# Side-chain replacements in a minibinder for NPr

The target is the phosphocarrier protein NPr from Alphaproteobacteria.

Target sequence: MTDTVTRQIEIVNEKGLHARAAAKLVEVVEGFDAQAEVSQDGQTTGADSIMGLLMLAASRGTTIDVRAWGPDAEALADAVSALVADRFGEDM

Starting binder: SLSEEEKKVVIEAIFLMWKVIVKELPKDELKIYKKLIKKNIEQLTSEEGLEIWAKNKNFQKAVKEAKKKYPNFVKEDFIKELNQ

Predicted complex (target, then binder):
């Protein structure tokens, strides 16, 4: 069994996946019984790593790939999609 | 694999980047994230973490920029700050 959930998510906030955004993403991920990886431009990091997410350097207008697995994988993927669409809670 | 001296250099760089990250977080949110930050630092300074970051080009570039911003950075001072 290899049931994973995959999302392609466009970064829409002005600052992109900067430090605060990375911290918020990890906080969301830690709330689910699931694991995830985030990838961009051939680089992959665990979604539980603030430094790893920051070092992707994902800027506004780029797409990240999220691959999630575990009991809550769908809910985790939905929550990450919603967080990014909400600009990580930023006005711009 | 990394020599002991190379490991020390990478460890210092990791803590410097954490200084940059912490300084970018709103002060009123640091308490919420402090436990998570400490856990993430412990993961990054494992032997596996050090080897990953020693090769990462984005990390190397970011460290170079961070050294310009914090030229007097001392890892031990940051650890004391984080534990308060």
């Amino acid at each position: 069994m290899t049931d994973t959930v995959t999302r392609q998510i466009e970064i829409v906030n002005e600052k992109g996946l900067h430090a605060r955004a990375a911290a918020k993403l990890v906080e969301v991920v830690e709330g689910f019984d699931a694991q995830a990886e985030v990838s961009q431009d051939g680089q992959t990091t665990g979604a539980d790593s603030i430094m790893g997410l920051l070092m992707l350097a994902a800027s506004r207008g780029t797409t990240i790939d999220v691959r999630a697995w575990g009991p809550d994988a769908e809910a985790l993927a939905d929550a990450v999609s919603a967080l990014v669409a909400d600009r990580f809670g930023e006005d711009m | 694999s990394l020599s002991e001296e190379e490991k020390k250099v990478v460890i210092e760089a990791i803590f410097l980047m954490w200084k940059v990250i912490v300084k970018e977080l709103p002060k009123d949110e640091l308490k919420i994230y402090k436990k998570l930050i400490k856990k993430n630092i412990e993961q990054l300074t494992s032997e596996e973490g050090l080897e990953i970051w020693a090769k990462n080009k984005n990390f190397q570039k970011a460290v170079k920029e961070a050294k310009k911003k914090y030229p007097n950075f001392v890892k031990e001072d940051f650890i004391k700050e984080l534990n308060q």

Nothing here was measured in a lab: the structures are predictions, and each effect is judged from the computed quality of the interface.

## The binding face of helices 1 and 2

Step 1 combines I21→P in the binder's helix 1 with Y33→Q in helix 2, and the modelled interaction gets much weaker. In the starting design, I21 rests against the target's A19, M51 and L54, while Y33 lies over its A23 and E27. The variant cannot be placed reliably on the target. Proline may distort the helix and glutamine gives up a broad aromatic surface, so either could be responsible.

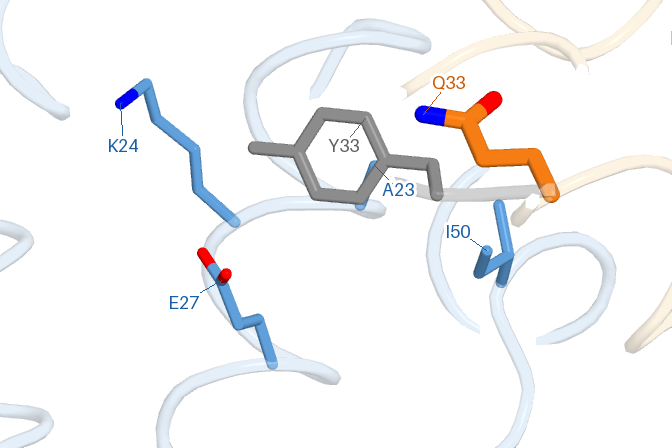
Y33→Q laid onto the earlier design's pose, with the old side chain gray, the new one orange, and target residues A23, K24, E27 and I50 blue. Here and below, any dashes link polar atoms that lie close in one sampled model; some don't hold up in repeat predictions, and the text doesn't count them.

Step 2 pairs Y33→M with N58→H in helix 4. This is predicted to weaken binding sharply, and again no dependable pose emerges. Methionine is greasy and flexible, unlike the flat tyrosine ring, and histidine may not reproduce the hydrogen bond from N58 to the backbone of target M55. The two effects cannot be separated.

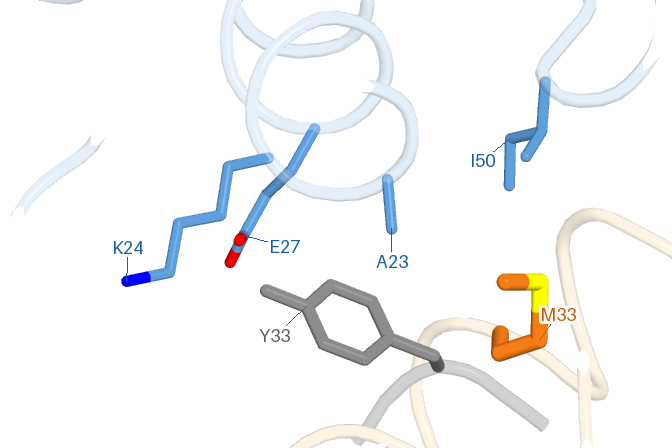
Y33→M beside target residues A23, K24, E27 and I50.

In step 3, E24→P near the end of helix 1 is strongly disfavored by the calculation. E24 touches only the target's A19, yet with proline there the whole pose becomes uncertain. Proline lacks the amide hydrogen that a helix uses for bonding, so it plausibly disturbs the turn that follows, where binder L25 and P26 meet target R20. The starting design remains the running best.

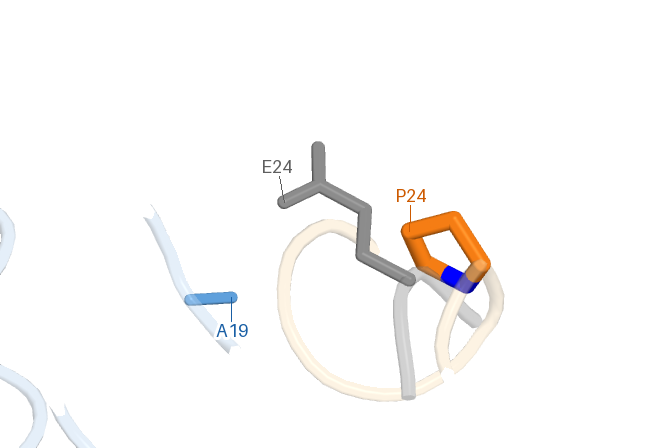
E24→P laid onto the earlier design's pose, near target A19.

## The methionine patch and its surroundings

Step 4 makes I14→L in helix 1 and K57→E in helix 4, and the modelled interaction gets stronger. Position 14 only grazes target M51 with either side chain, and position 57 has no consistent contact before or after, so the contacts do not explain the gain. Leucine suits a helix better than isoleucine does, which might help, but neither replacement is tested alone. Both are carried forward in the new running best.

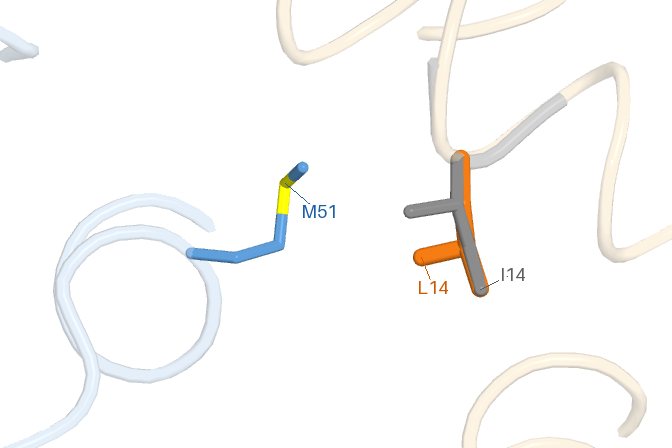
I14→L next to target M51.

Step 5 tries W53→L in helix 3, which is predicted to weaken binding greatly. The tryptophan spreads across the target's M51, G52 and M55, whereas leucine just brushes M51. Glycine has no side chain, so G52 leaves room for a large ring between the two methionines. Leucine is hydrophobic too, but appears too small to cover this patch.

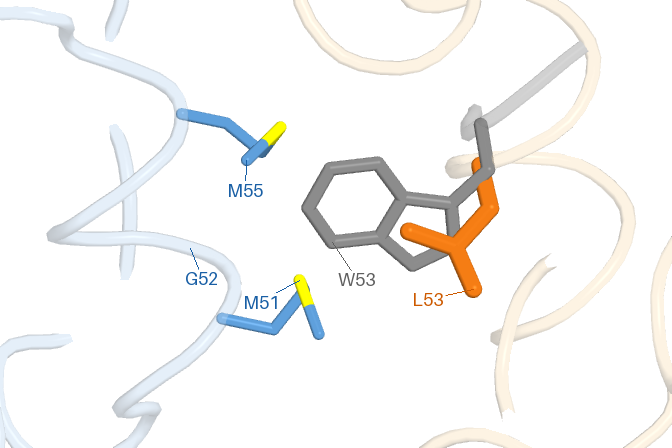
W53→L with target M51, G52 and M55.

With V9→E in helix 1 and K27→E in helix 2, step 6 leaves the modelled interaction essentially unchanged. Neither binder position holds a lasting contact with the target in either form, which probably explains why the added negative charge is tolerated. The pair is not kept.

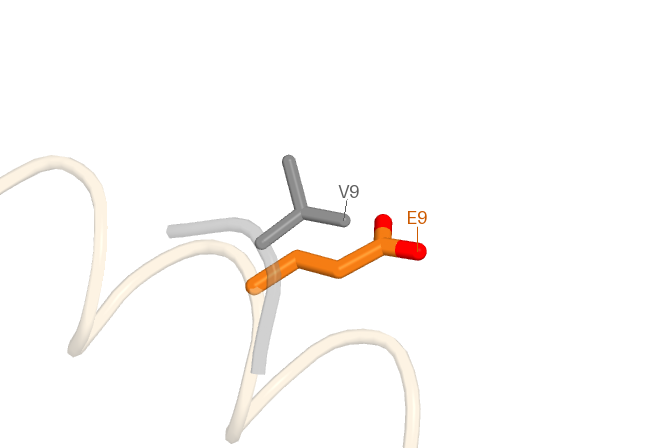
V9→E, with no target residue near enough to be drawn.

Step 7 introduces I21→F in helix 1 and A62→K in helix 4, and the calculation disfavors the pair heavily. In the running best, I21 nestles against target I50, M51 and L54. Phenylalanine keeps I50 and L54 and reaches A19, but loses M51. Lysine still meets target M55, although it puts a long, charged side chain where a methyl group sat. Either a poorly fitting ring or crowding at M55 could account for the loss.

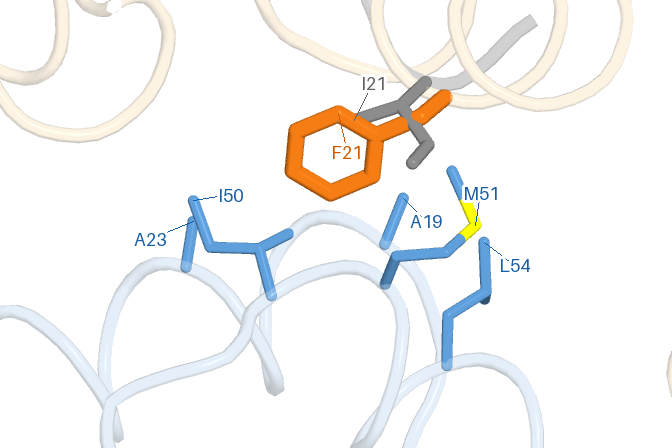
I21→F among target A19, A23, I50, M51 and L54.

## The R20 edge, the aromatic contacts and the backbone bonds

Step 8 reverses two charges, with E24→R in helix 1 and E29→K in helix 2. The modelled interaction becomes far weaker, and the binder no longer settles into a trustworthy pose. E29 lies against target R20 and forms a salt bridge with it, while E24 makes only glancing contact with target A19. Two new positive charges near R20 would be expected to repel it, though the share of each replacement is unknown.

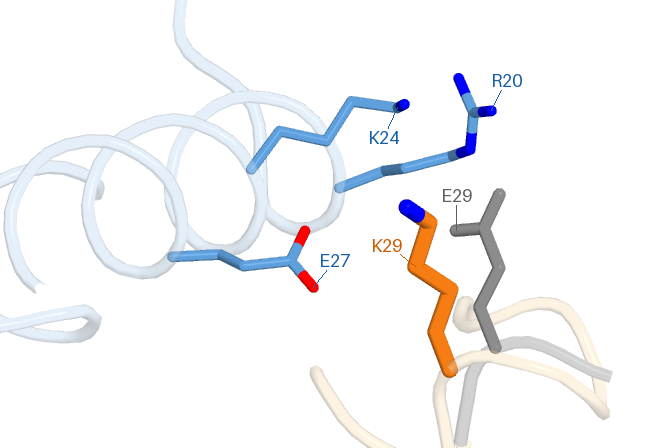
E29→K laid onto the earlier design's pose, with target R20, K24 and E27.

W18→F, in helix 1, is the only replacement in step 9, and it is predicted to weaken binding by a wide margin. Tryptophan contacts both I50 and M51 of the target, and phenylalanine retains only M51. The new ring is smaller and also lacks a hydrogen-bonding group. This step alone cannot tell which difference matters.

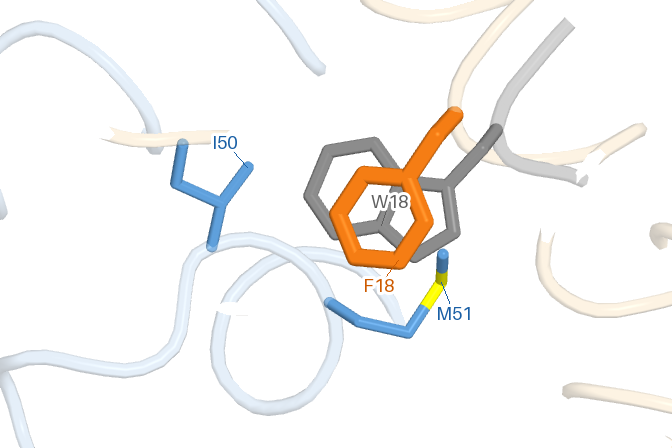
W18→F beside target I50 and M51.

Step 10 enlarges a ring in helix 4 with F59→W, and the modelled interaction gets weaker. Tryptophan keeps the contact with target M55 and adds one with M51, but elsewhere binder I21 loses touch with target I50. The bulkier ring may shift the neighboring packing, costing more than its added contact returns.

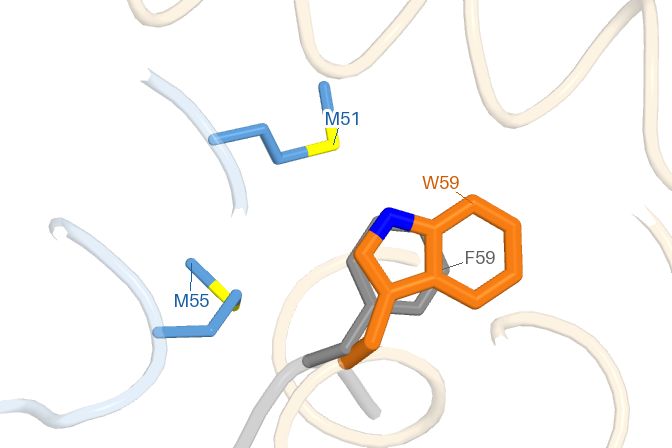
F59→W with target M51 and M55.

In step 11, Y33→F is strongly disfavored by the calculation. Tyrosine covers target A23 and E27, and removing just its hydroxyl leaves the pose unresolved. The running best shows no hydrogen bond from this group, so the contacts do not fully explain the size of the effect. A polar tip may suit the charged surroundings of target K24 and E27, and the losses with glutamine and methionine are consistent with a need for both ring and hydroxyl.

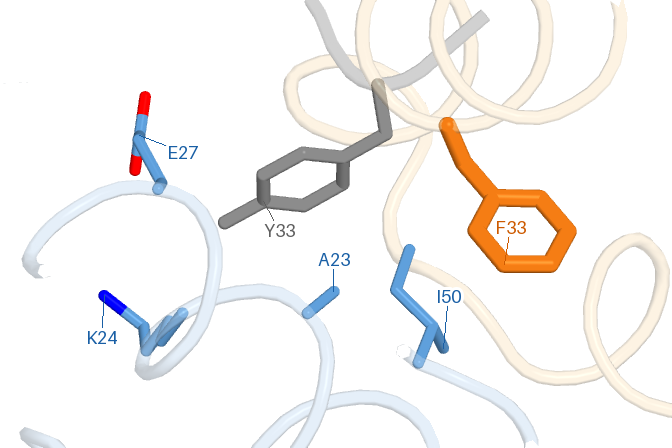
Y33→F laid onto the earlier design's pose, near target A23, K24, E27 and I50.

Step 12 returns to I21→F, this time with N40→V in helix 2. Predicted binding falls steeply, and no reliable placement is found. The side chain of N40 hydrogen-bonds to the backbone of target D48 and I50, which valine cannot do, and I21 is again exchanged for a ring beside target I50, M51 and L54. Both variants with F21 fare badly, but each carries a second replacement, so the ring is only a suspect.

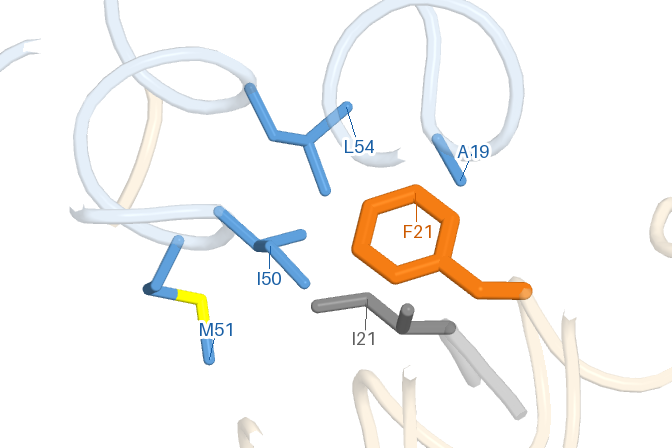
I21→F laid onto the earlier design's pose, with target A19, I50, M51 and L54.

Step 13 joins W18→R to N58→L, and the modelled interaction gets much weaker, with the pose left in doubt. Arginine brings a charge to the position facing the target's hydrophobic I50 and M51. Leucine, though close to asparagine in size, cannot bond to the backbone of target M55. Both are plausible causes.

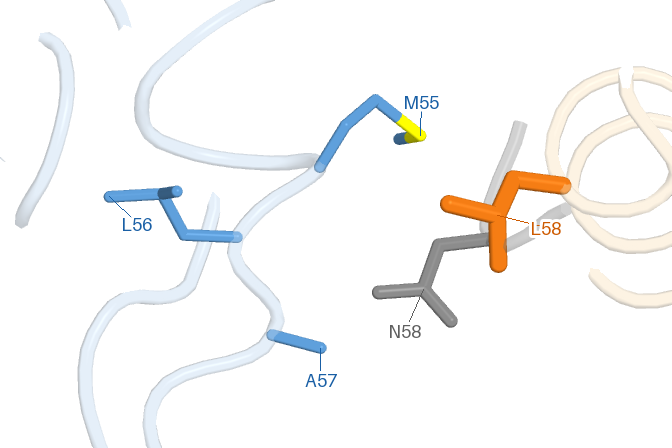
N58→L laid onto the earlier design's pose, near target M55, L56 and A57.

Step 14 combines W18→Y with N72→D in a binder loop, and the calculation favors it. Tyrosine contacts target M51 but not I50, binder F59 gains a contact with M51, and position 72 stays clear of the target. Phenylalanine at position 18 also lost I50, so that loss cannot by itself explain step 9. Tryptophan and tyrosine both carry a polar group on the ring, which may be what matters, although N72→D could also be responsible for the gain. Both replacements join the running best.

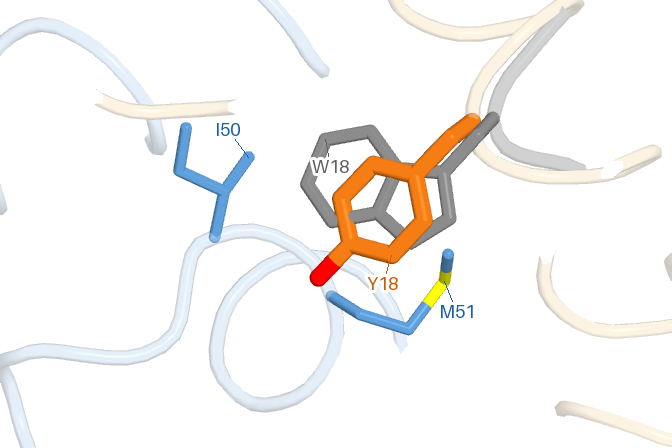
W18→Y beside target I50 and M51.

## The D48–S49 loop and the rim near M55

Step 15 makes L44→D in helix 2, which is predicted to strengthen binding. L44 lay against target M51 in the starting design, but has no regular contact in the running best. Aspartate lightly touches target S49 and M51, and binder N40 now also packs against target I50. A short polar side chain may suit this spot, where a target loop enters a helix, and let the neighboring turn sit closer. D44 is carried forward.

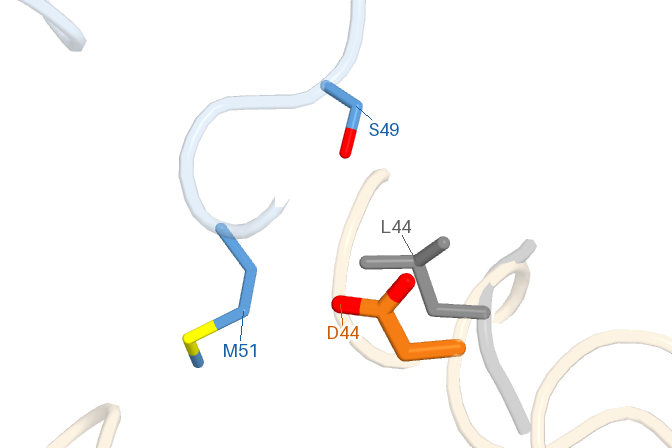
L44→D near target S49 and M51.

With N40→S in step 16, the modelled interaction gets weaker. Serine preserves both the packing against target I50 and the hydrogen bond to its backbone, but loses the bond to the backbone of D48. Asparagine's longer amide can both donate and accept hydrogen bonds, and it seems to bridge two sites that serine cannot span.

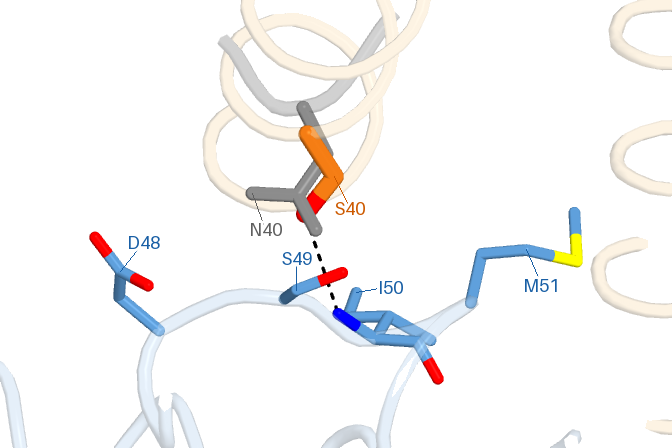
N40→S with target D48, S49, I50 and M51.

Step 17 pairs N40→H with W53→S and is heavily disfavored by the calculation. Histidine still leans on target I50, but trades both backbone bonds for a hydrogen bond to target E30. Serine at position 53 leaves the target's M51, G52 and M55 altogether.

The rest of the interface rearranges as well. Binder L14 gains target M51, binder E24 bonds to the backbone of target A19, and binder Y33 bonds to target E27. Meanwhile binder I21 loses I50 and M51, and binder L36 loses E30. The new bonds evidently do not compensate, and since steps 5 and 16 show both replaced positions to be sensitive, each may contribute.

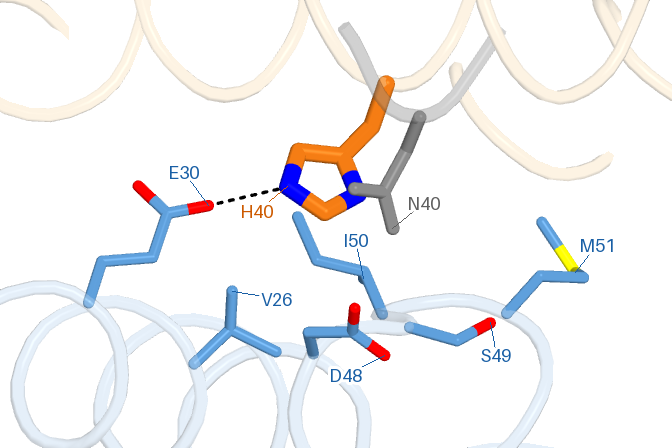
N40→H among target V26, E30, D48, S49, I50 and M51.

Step 18 places N56→W in the loop before helix 4, and predicted binding stays about level. Asparagine only skims target M55. Tryptophan hydrogen-bonds to target Q43 and lies across Q43, T45, G52, M55 and L56, but binder W53 loses its own contact with M55. The two rings may compete for the same surface, cancelling the benefit of a wider footprint. The replacement is not kept.

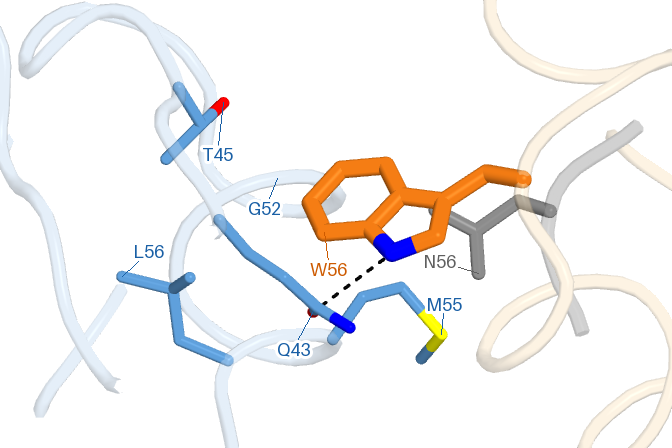
N56→W with target Q43, T45, G52, M55 and L56.

## What NPr asks of a binder

The best design overall comes from step 15 and carries I14→L, W18→Y, L44→D, K57→E and N72→D. It is predicted to bind far more strongly than the starting design, and its interface is modelled with confidence.

Final binder: SLSEEEKKVVIEALFLMYKVIVKELPKDELKIYKKLIKKNIEQDTSEEGLEIWAKNENFQKAVKEAKKKYPDFVKEDFIKELNQ

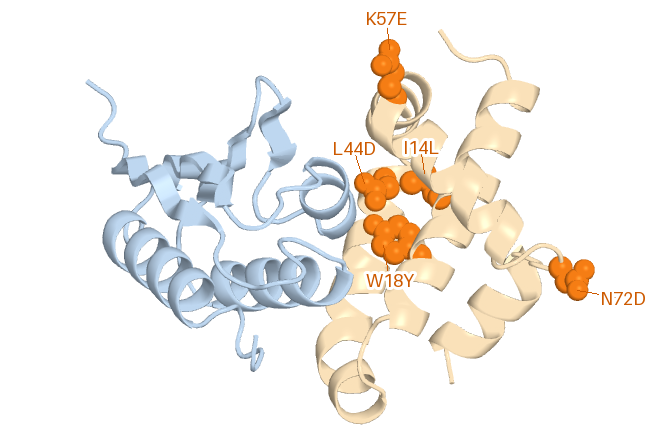
The whole final complex, with the target pale blue, the binder pale orange, and side chains that differ from the start as orange spheres.

The predictions favor close hydrophobic cover of the target's I50, M51, G52, L54 and M55. The binder supplies it with a large tryptophan at 53, phenylalanine at 59, and tyrosine or tryptophan at 18. M17, I21 and the small A62 complete the patch, though none is tested in isolation.

Around this patch, the predictions favor specific polar groups on the binder: asparagine at 40 for the backbone of target D48 and I50, aspartate at 44 near target S49, and tyrosine at 33 over target A23, K24 and E27. Less direct evidence supports keeping binder N58 for the backbone of M55 and an acid at 29 for target R20. In the final model, binder L36 also packs along target V26, E27 and E30, and binder K39 forms a salt bridge with E30, but neither position is varied.

The calculations argue against proline in helix 1, a smaller side chain at 53, phenylalanine at 18 or 33, tryptophan at 59 and, less certainly, positive charge facing target R20. Extra contacts are an unreliable guide, since the larger rings at 56 and 59 each reach more of the target while costing a contact elsewhere, and neither improves predicted binding.